# Fitting an antibody to a helix end on a DUF6457 protein

A site that mixes glycines with charged residues poses two chemical problems at once. Glycine exposes backbone that a binder must approach closely, while charged side chains need polar partners to replace the water they lose. The DUF6457 domain-containing protein from Micromonosporaceae presented such a site to an antibody Fv, around the end of a helix and the adjoining loop. All structures here were modeled, so every effect on binding is a prediction rather than a measurement.

Target sequence: MTTTLDDWTTAVCAELGLDAAQVPVPALLDLTRSVAHQVLRPGAPIAAYLLGIAVGRGAEPAEAANRLRDLVANWPVQLGSEGPGDTRA

Starting antibody: VH: EVQLVQSGAEVKKPGSSVKVSCKASGGTLSNSYISWVRQAPGQGLEWMGGIIPLIDDANYAQKFQGRVTITADESTSTAYMELSSLRSEDTAVYYCARANQKHGAGEFSSWGQGTLVTVSS VL: NFMLTQPHSVSESPGKTVTISCTRSSGSKISWSLYWYQQRPGSAPTTVIYRGDKRPSGVPDRFSGSIDSSSNSASLTISGLKTEDEADYYCQSFDTSLSEWVFGGGTKLTVL

In silico complex, binder last:
């Protein structure tokens, strides 16, 4: 049996007492991909966790995510993002 | 619906501390944000801080930073707020309130009955 | 933090309509993180509007909320006023940069 992302997300939500229907999986993947490519790869899971804290404290999910996207868009160019094997469309 | 029951009224001397409890019944705290809000006599509502019990993440209003500590005990479904260095201006009714995110970011959908804390010399 | 400014009091007759304003201080924009609470004497607050314009189950449809970005304000409108609507009303919003909740100063509604 092959584990799907939906299977994993559902299991995590059940373990933590959360509603799987409330998880914005596509938006999270898009944001974390942007962080990984524009800032650095380990920053992606950290950004997702910190976004979860902000939303848990009361931030509107779309507003908080947009602030993070703006931060990514304004992040200074990194040498790692320009290194060998870095480019892909 | 989760019901929040708070500890009873307290009378305190200036310079002391108070710890108010907030117990959830009919549910758990783990999927919630628990806020503490106070109201001085004849005054408005003032947010003090809150906690995400699932990850033990507390945050505080800048005004109370350094004087307030908010904790949660998931095993007893109880949150606590401790306010130190009490002054007469801290005389107020202290409420706990729960947000569970179903109505968006942070609607305080359940409120405790309030705990009167009186600070007098 | 930003501030949320409400009128101290408003009054109106039964059956009429009242609007309570909530203006966010300059330097930050009003957002749909906007909540309205009703508080009767001796009681904890209860939600009447969430996310700017939505009603929780059990709140009459004569309560409505709106956001006006041009005046940087929110409004709570109560039509068909009843004497039981006499209460204090508070607006509330979240400051995302500070992770803090902010309440307005409150408005006493008198139904005469």
């Amino acid at each position: 049996m092959t584990t799907t992302l939906d299977d994993w997300t559902t299991a995590v939500c059940a373990e933590l007492g959360l509603d799987a229907a409330q998880v914005p999986v596509p938006a999270l993947l898009d944001l974390t991909r942007s962080v990984a490519h524009q800032v650095l790869r380990p920053g992606a899971p950290i950004a997702a966790y910190l976004l979860g804290i902000a939303v848990g404290r009361g931030a509107e999910p779309a507003e908080a995510a947009n602030r993070l996207r703006d931060l990514v868009a304004n992040w200074p160019v990194q040498l790692g993002s320009e290194g060998p094997g870095d480019t892909r469309a | 619906e989760v019901q929040l029951v708070q500890s009873g009224a307290e009378v305190k001397k200036p310079g002391s501390s108070v710890k108010v409890s907030c117990k959830a019944s009919g549910g758990t705290l783990s999927n919630s944000y628990i806020s503490w809000v106070r109201q001085a006599p004849g005054q408005g509502l003032e947010w003090m801080g809150g906690i995400i019990p699932l990850i033990d993440d507390a945050n505080y209003a800048q005004k109370f930073q350094g004087r307030v500590t908010i904790t949660a005990d998931e095993s007893t479904s109880t949150a606590y707020m401790e306010l130190s260095s009490l002054r007469s201006e801290d005389t107020a009714v202290y409420y706990c309130a729960r947000a569970n995110q179903k109505h968006g970011a942070g609607e305080f959908s359940s409120w405790g009955q309030g705990t009167l804390v009186t600070v007098s010399s | 933090n930003f501030m949320l400014t409400q009128p101290h009091s408003v009054s109106e007759s039964p059956g009429k309509t009242v609007t309570i304003s909530c203006t966010r201080s300059s330097g930050s924009k009003i957002s749909w993180s906007l909540y309205w609470y009703q508080q009767r004497p001796g009681s904890a607050p209860t939600t009447v509007i969430y996310r700017g314009d939505k009603r929780p189950s059990g709140v009459p449809d004569r309560f409505s909320g709106s956001i006006d970005s041009s005046s940087n304000s929110a409004s709570l409108t109560i039509s068909g006023l009843k004497t039981e609507d006499e209460a204090d009303y508070y607006c509330q919003s979240f400051d995302t940069s500070l992770s803090e909740w902010v309440f307005g100063g409150g408005t006493k509604l008198t139904v005469l």

Residues were numbered sequentially along each chain, not by an antibody convention. At the start, target Arg57 formed a salt bridge with heavy-chain Asp57 and lay against heavy-chain Tyr33 and Asn59, while light-chain Trp101 hydrogen-bonded to its backbone. Each mutant was built on, and compared with, the working design, meaning the best sequence up to that point.

## Heavy-chain A105V

Compared with the starting antibody, A105V produced about equivalent predicted binding. In CDR-H3, alanine had touched target Glu60, whereas valine rested on target Gly56 and Gly58. The exchange appeared to be an even one, and alanine was kept.

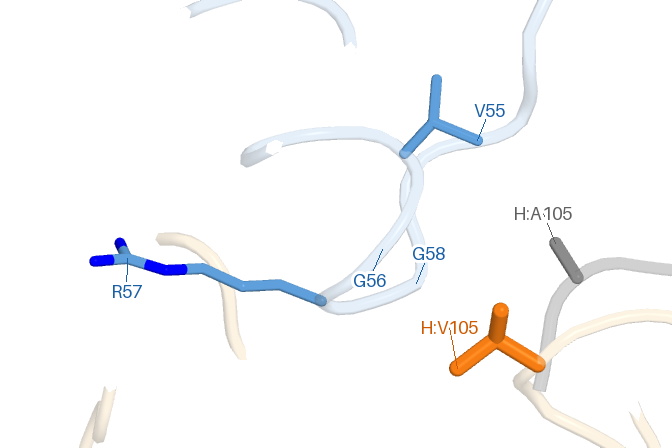
Heavy-chain A105V near target Val55 to Gly58, with the old binder overlaid on the new pose, the old side chain gray, the new one orange and target residues blue. Each close-up shows one of several predicted models, with close polar atoms joined by dashes; only those that persist from model to model count as bonds in the text.

## Light-chain S33Y/S99E

According to the prediction, S33Y/S99E bound far worse than the working design. Light-chain Ser33 had sat against target Glu60, and light-chain Ser99 had grazed target Arg57. The mutant could not be placed reliably, so neither the added bulk nor the added charge could be singled out.

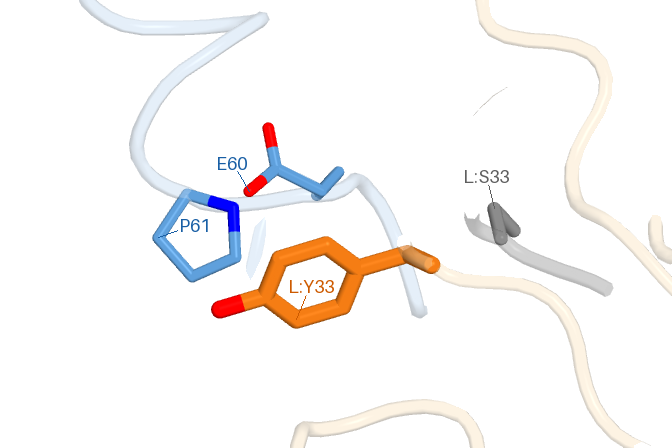
Light-chain S33Y beside target Glu60 and Pro61.

## Heavy-chain D57I/light-chain F94Y

With D57I/F94Y included, the antibody was expected to fall far short of the working design. Isoleucine could not keep the salt bridge to target Arg57, and tyrosine added a hydroxyl to a CDR-L3 ring that had covered target Arg57, Gly58 and Ala59. No dependable complex emerged, and either change could have contributed.

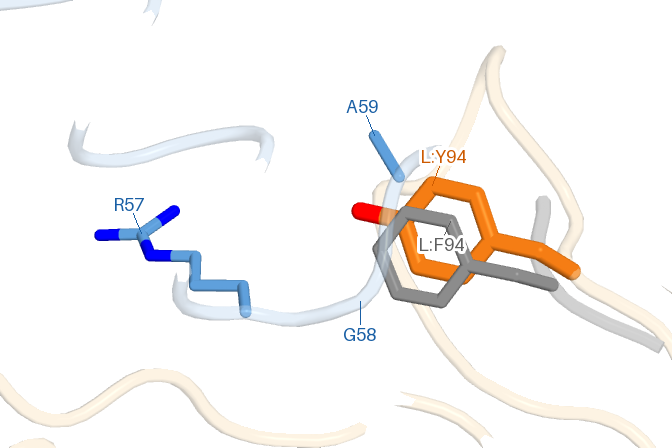
Light-chain F94Y overlaid on the earlier pose, with target Arg57, Gly58 and Ala59.

## Heavy-chain N31T/N59E

The N31T/N59E mutant was predicted to bind far less avidly. Heavy-chain Asn31 had only brushed target Gly17, while heavy-chain Asn59 had flanked target Arg57. An extra acid near arginine might seem attractive, but this pair yielded no trustworthy structure, leaving the cause of the loss unresolved.

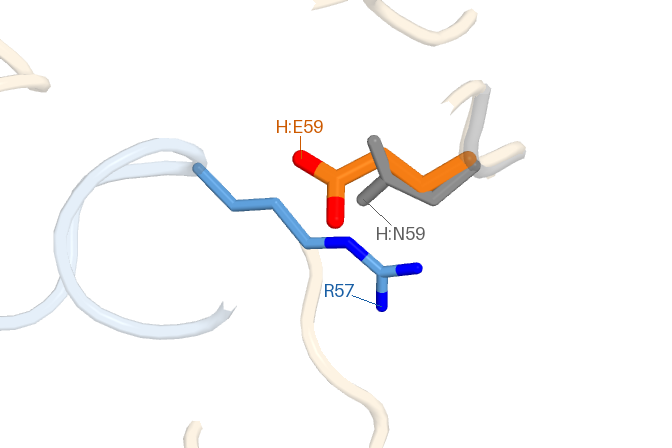
Heavy-chain N59E overlaid on the earlier pose, with target Arg57.

## Heavy-chain Y33E/light-chain S33K

With Y33E/S33K applied, modeled binding was greatly reduced, and the binding geometry became uncertain. Heavy-chain Tyr33 had leaned on target Arg57, and light-chain Ser33 on target Glu60. Both replacements offered complementary charges, which perhaps could not make up for losing an aromatic face or a compact serine.

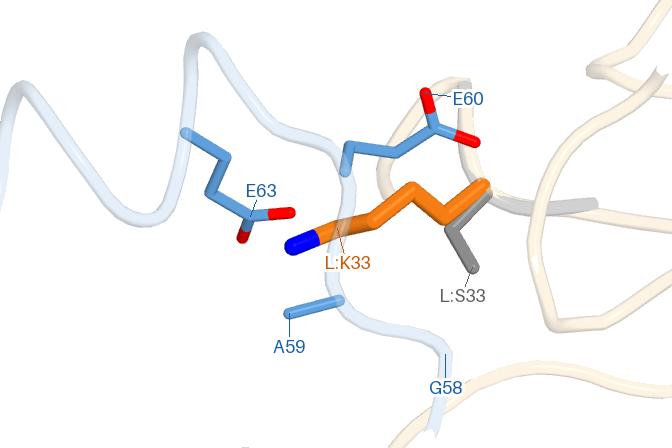
Light-chain S33K overlaid on the earlier pose, with target Gly58 to Glu60 and Glu63.

## Heavy-chain D57I

The prediction for D57I alone was a large loss, with no reliable placement on the target. This CDR-H2 mutation therefore needed no help from light-chain F94Y to do harm. A branched hydrocarbon probably left target Arg57 enclosed without its counter-charge.

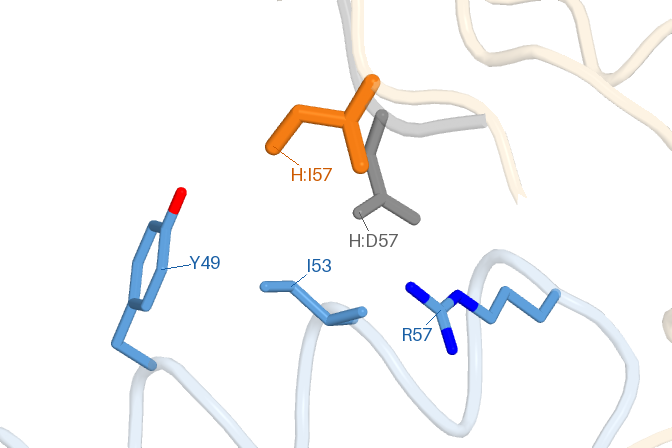
Heavy-chain D57I overlaid on the earlier pose, with target Tyr49, Ile53 and Arg57.

## Heavy-chain D57S

Relative to the working design, D57S produced looser predicted binding, although the penalty was smaller than for isoleucine. The geometry was again uncertain. A small hydroxyl was plausibly a more tolerable neighbor for target Arg57, but it could not supply the salt bridge.

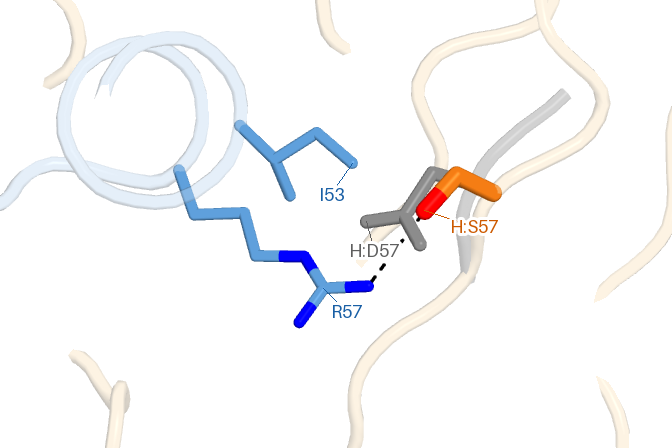
Heavy-chain D57S beside target Ile53 and Arg57.

## Light-chain F94R

By the prediction, F94R bound far worse than the working design. Phenylalanine had laid a flat, neutral surface across target Arg57, Gly58 and Ala59. Arginine may have spoiled that fit and repelled target Arg57, though no credible complex was available to show it.

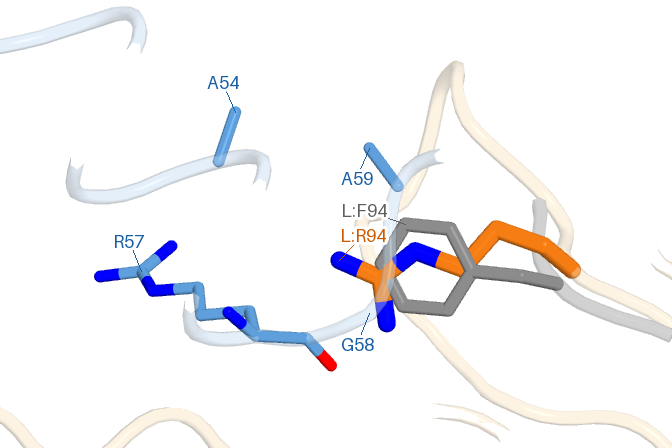
Light-chain F94R overlaid on the earlier pose, with target Ala54 and Arg57 to Ala59.

## Heavy-chain Q101W/light-chain F94N

Carrying Q101W/F94N, the antibody was expected to underperform by a wide margin. Heavy-chain Gln101 had made no consistent target contact, whereas light-chain F94N removed the ring covering target Arg57 to Ala59. Lost packing was a reasonable explanation, but with no settled pose the bulky tryptophan also remained suspect.

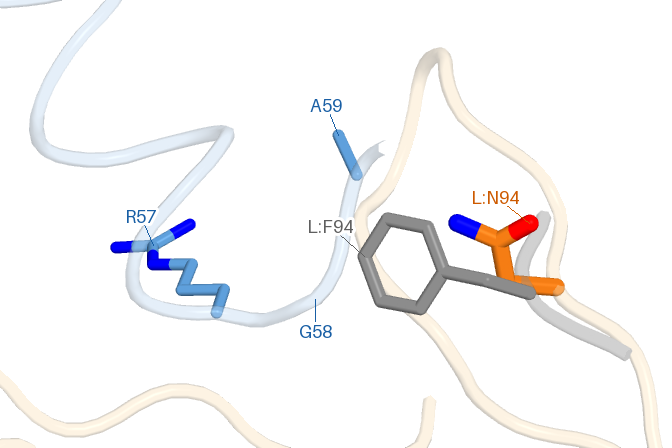
Light-chain F94N overlaid on the earlier pose, with target Arg57, Gly58 and Ala59.

## Light-chain S97A

The S97A mutant was predicted to bind more avidly, and it replaced the starting antibody as the working design. Serine and alanine at this CDR-L3 position both merely skimmed target Arg67, so local contacts did not explain the gain. Elsewhere, light-chain Arg51 acquired a salt bridge with target Glu60, suggesting an indirect effect.

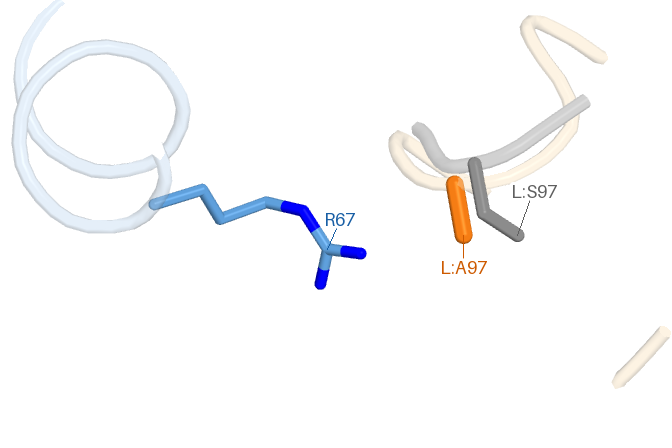
Light-chain S97A beside target Arg67.

## Heavy-chain N59L

With N59L applied, computed binding was sharply reduced, and no convincing pose remained. Heavy-chain Asn59 had bordered target Arg57. Leucine is similar in size but nonpolar, and glutamate had earlier accompanied a loss, so the position seemed to prefer a short, neutral amide.

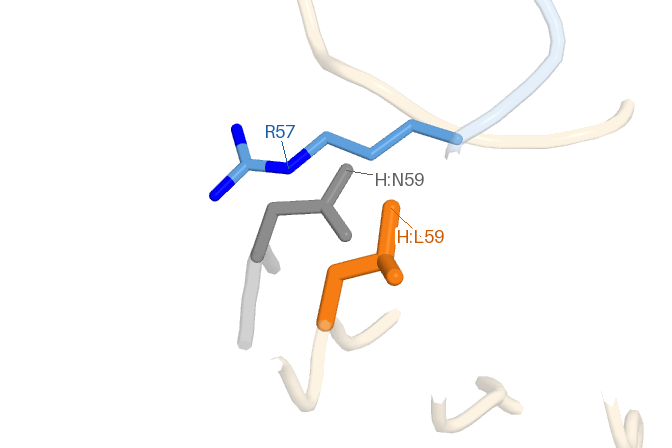
Heavy-chain N59L beside target Arg57.

## Heavy-chain N31S/light-chain W32N

The computed verdict on N31S/W32N was a gain, and both mutations were carried forward. In the preceding working design, heavy-chain Asn31 had hydrogen-bonded to the backbone of target Gly17 and touched target Leu18, whereas serine only grazed that glycine. Light-chain residue 32 stayed at the fringe of target Glu60. A new hydrogen bond from light-chain Ser99 to target Arg57 may have outweighed the local losses, but neither mutation could be credited alone.

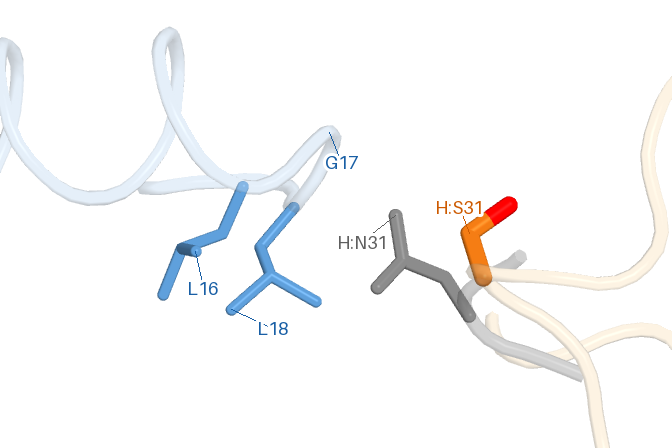
Heavy-chain N31S beside target Leu16, Gly17 and Leu18.

## Heavy-chain A99L

Compared with the working design, A99L produced tighter predicted binding and was retained. Alanine had made no lasting target contact, while leucine just reached target Gly56 and Gly58. Heavy-chain Lys102 also gained a backbone hydrogen bond to target Gln22, so the larger side chain may have helped position CDR-H3.

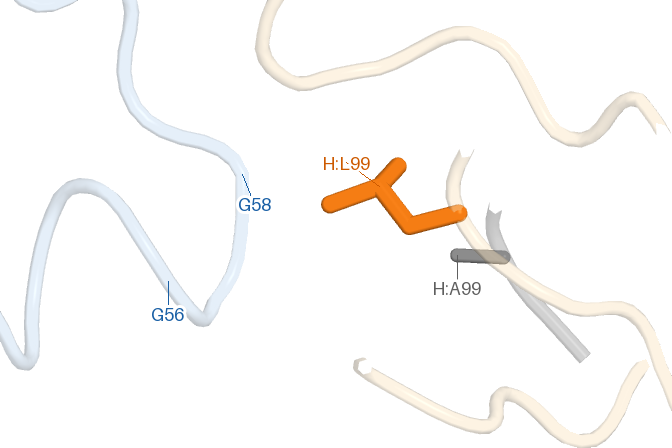
Heavy-chain A99L beside target Gly56 and Gly58.

## Light-chain S99E

According to the prediction, S99E bound far worse, and serine was kept. Its hydrogen bond to target Arg57 had become a salt bridge in the mutant, and heavy-chain Ser31 settled against target Gly17. Light-chain Thr96 traded packing on target Arg67 for a backbone hydrogen bond, while light-chain Tyr35 lost its hydrogen bond to target Glu60. These shifts did not readily explain so large a loss. Because heavy-chain Asp57 already paired with target Arg57, another carboxylate may have cost more to desolvate than it returned.

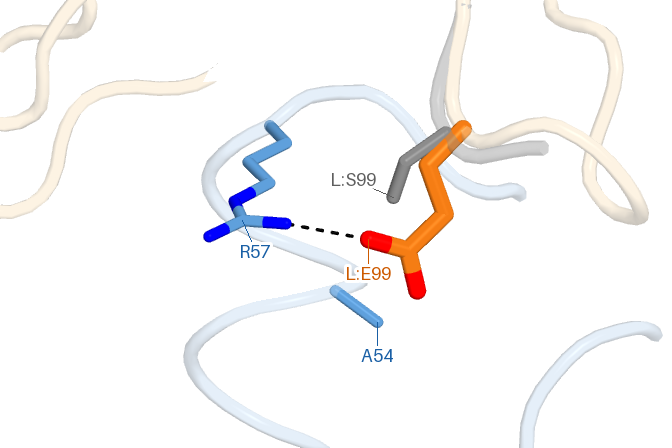
Light-chain S99E beside target Ala54 and Arg57.

## Heavy-chain D57T/light-chain F94Y

With D57T/F94Y included, the antibody was expected to trail far behind the working design, and its placement was unreliable. Threonine, like isoleucine and serine, lacked the charge to pair with target Arg57. That probably contributed, whereas the tyrosine replacing the ring over target Arg57 to Ala59 was never examined alone.

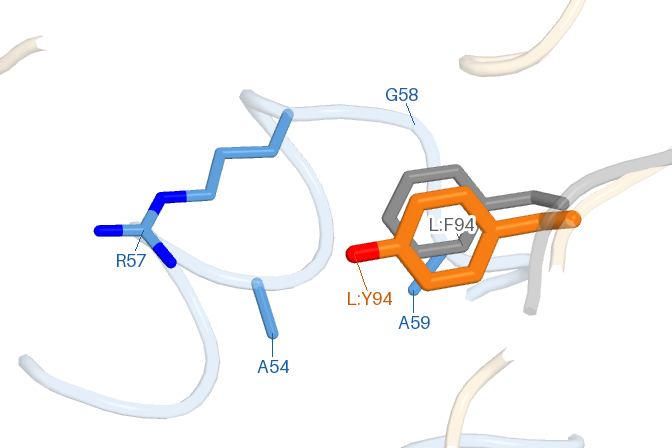
Light-chain F94Y overlaid on the earlier pose, with target Ala54 and Arg57 to Ala59.

## Heavy-chain Q101L/light-chain N32W

The Q101L/N32W mutant was predicted to bind more avidly and became the working design. Heavy-chain Gln101 had scarcely reached target Gln22, but leucine lay against target Gly56. The restored light-chain Trp32 rested on target Glu60, which asparagine had only brushed.

Heavy-chain Lys102 gave up its bond to target Gln22 for packing on target Leu18 and a backbone-to-backbone hydrogen bond with target Asp19. Heavy-chain His103 also bonded to that aspartate, while light-chain Tyr35 lost its bond to target Glu60. Closer seating of both loops was a plausible cause, though the mutations were not separated.

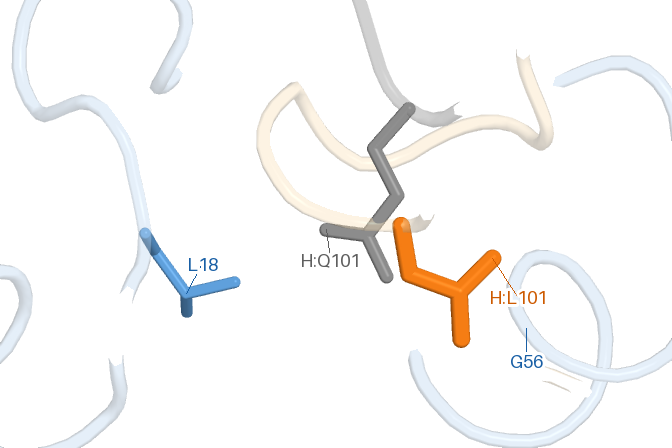
Heavy-chain Q101L beside target Leu18 and Gly56.

## Heavy-chain N31S/A99L/Q101L with light-chain S97A

This combination was the best overall, with predicted binding far stronger than that of the starting antibody and a confidently modeled interface.

Final antibody: VH: EVQLVQSGAEVKKPGSSVKVSCKASGGTLSSSYISWVRQAPGQGLEWMGGIIPLIDDANYAQKFQGRVTITADESTSTAYMELSSLRSEDTAVYYCARLNLKHGAGEFSSWGQGTLVTVSS VL: NFMLTQPHSVSESPGKTVTISCTRSSGSKISWSLYWYQQRPGSAPTTVIYRGDKRPSGVPDRFSGSIDSSSNSASLTISGLKTEDEADYYCQSFDTALSEWVFGGGTKLTVL

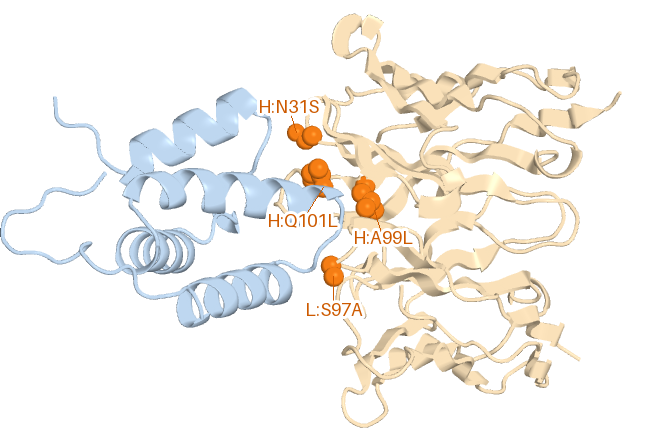
The final complex, with the target pale blue, the antibody pale orange and side chains differing from the start as orange spheres.

Above all, the predictions favored a closely fitted enclosure for target Arg57. Heavy-chain Asp57 supplied the counter-charge, heavy-chain Asn59 and light-chain Ser99 the neutral polar groups, and heavy-chain Tyr33 with light-chain Phe94 and Trp101 the aromatic walls.

Around this center, the favored design placed aliphatic side chains at heavy-chain positions 52, 55, 99 and 101, near target Ile53, Gly56 and Gly58. It met target Glu60 with light-chain Trp32, Ser33 and Arg51, hydrogen-bonded to target Leu16, Gly17 and Asp19 through heavy-chain Ser31 and CDR-H3, and carried alanine at light-chain position 97.

The predictions disfavored removing the charge of heavy-chain Asp57, or introducing leucine at heavy-chain 59, arginine at light-chain 94 or glutamate at light-chain 99. They favored preserving the chemistry around target Arg57 and adjusting the fit at its margins with uncharged side chains.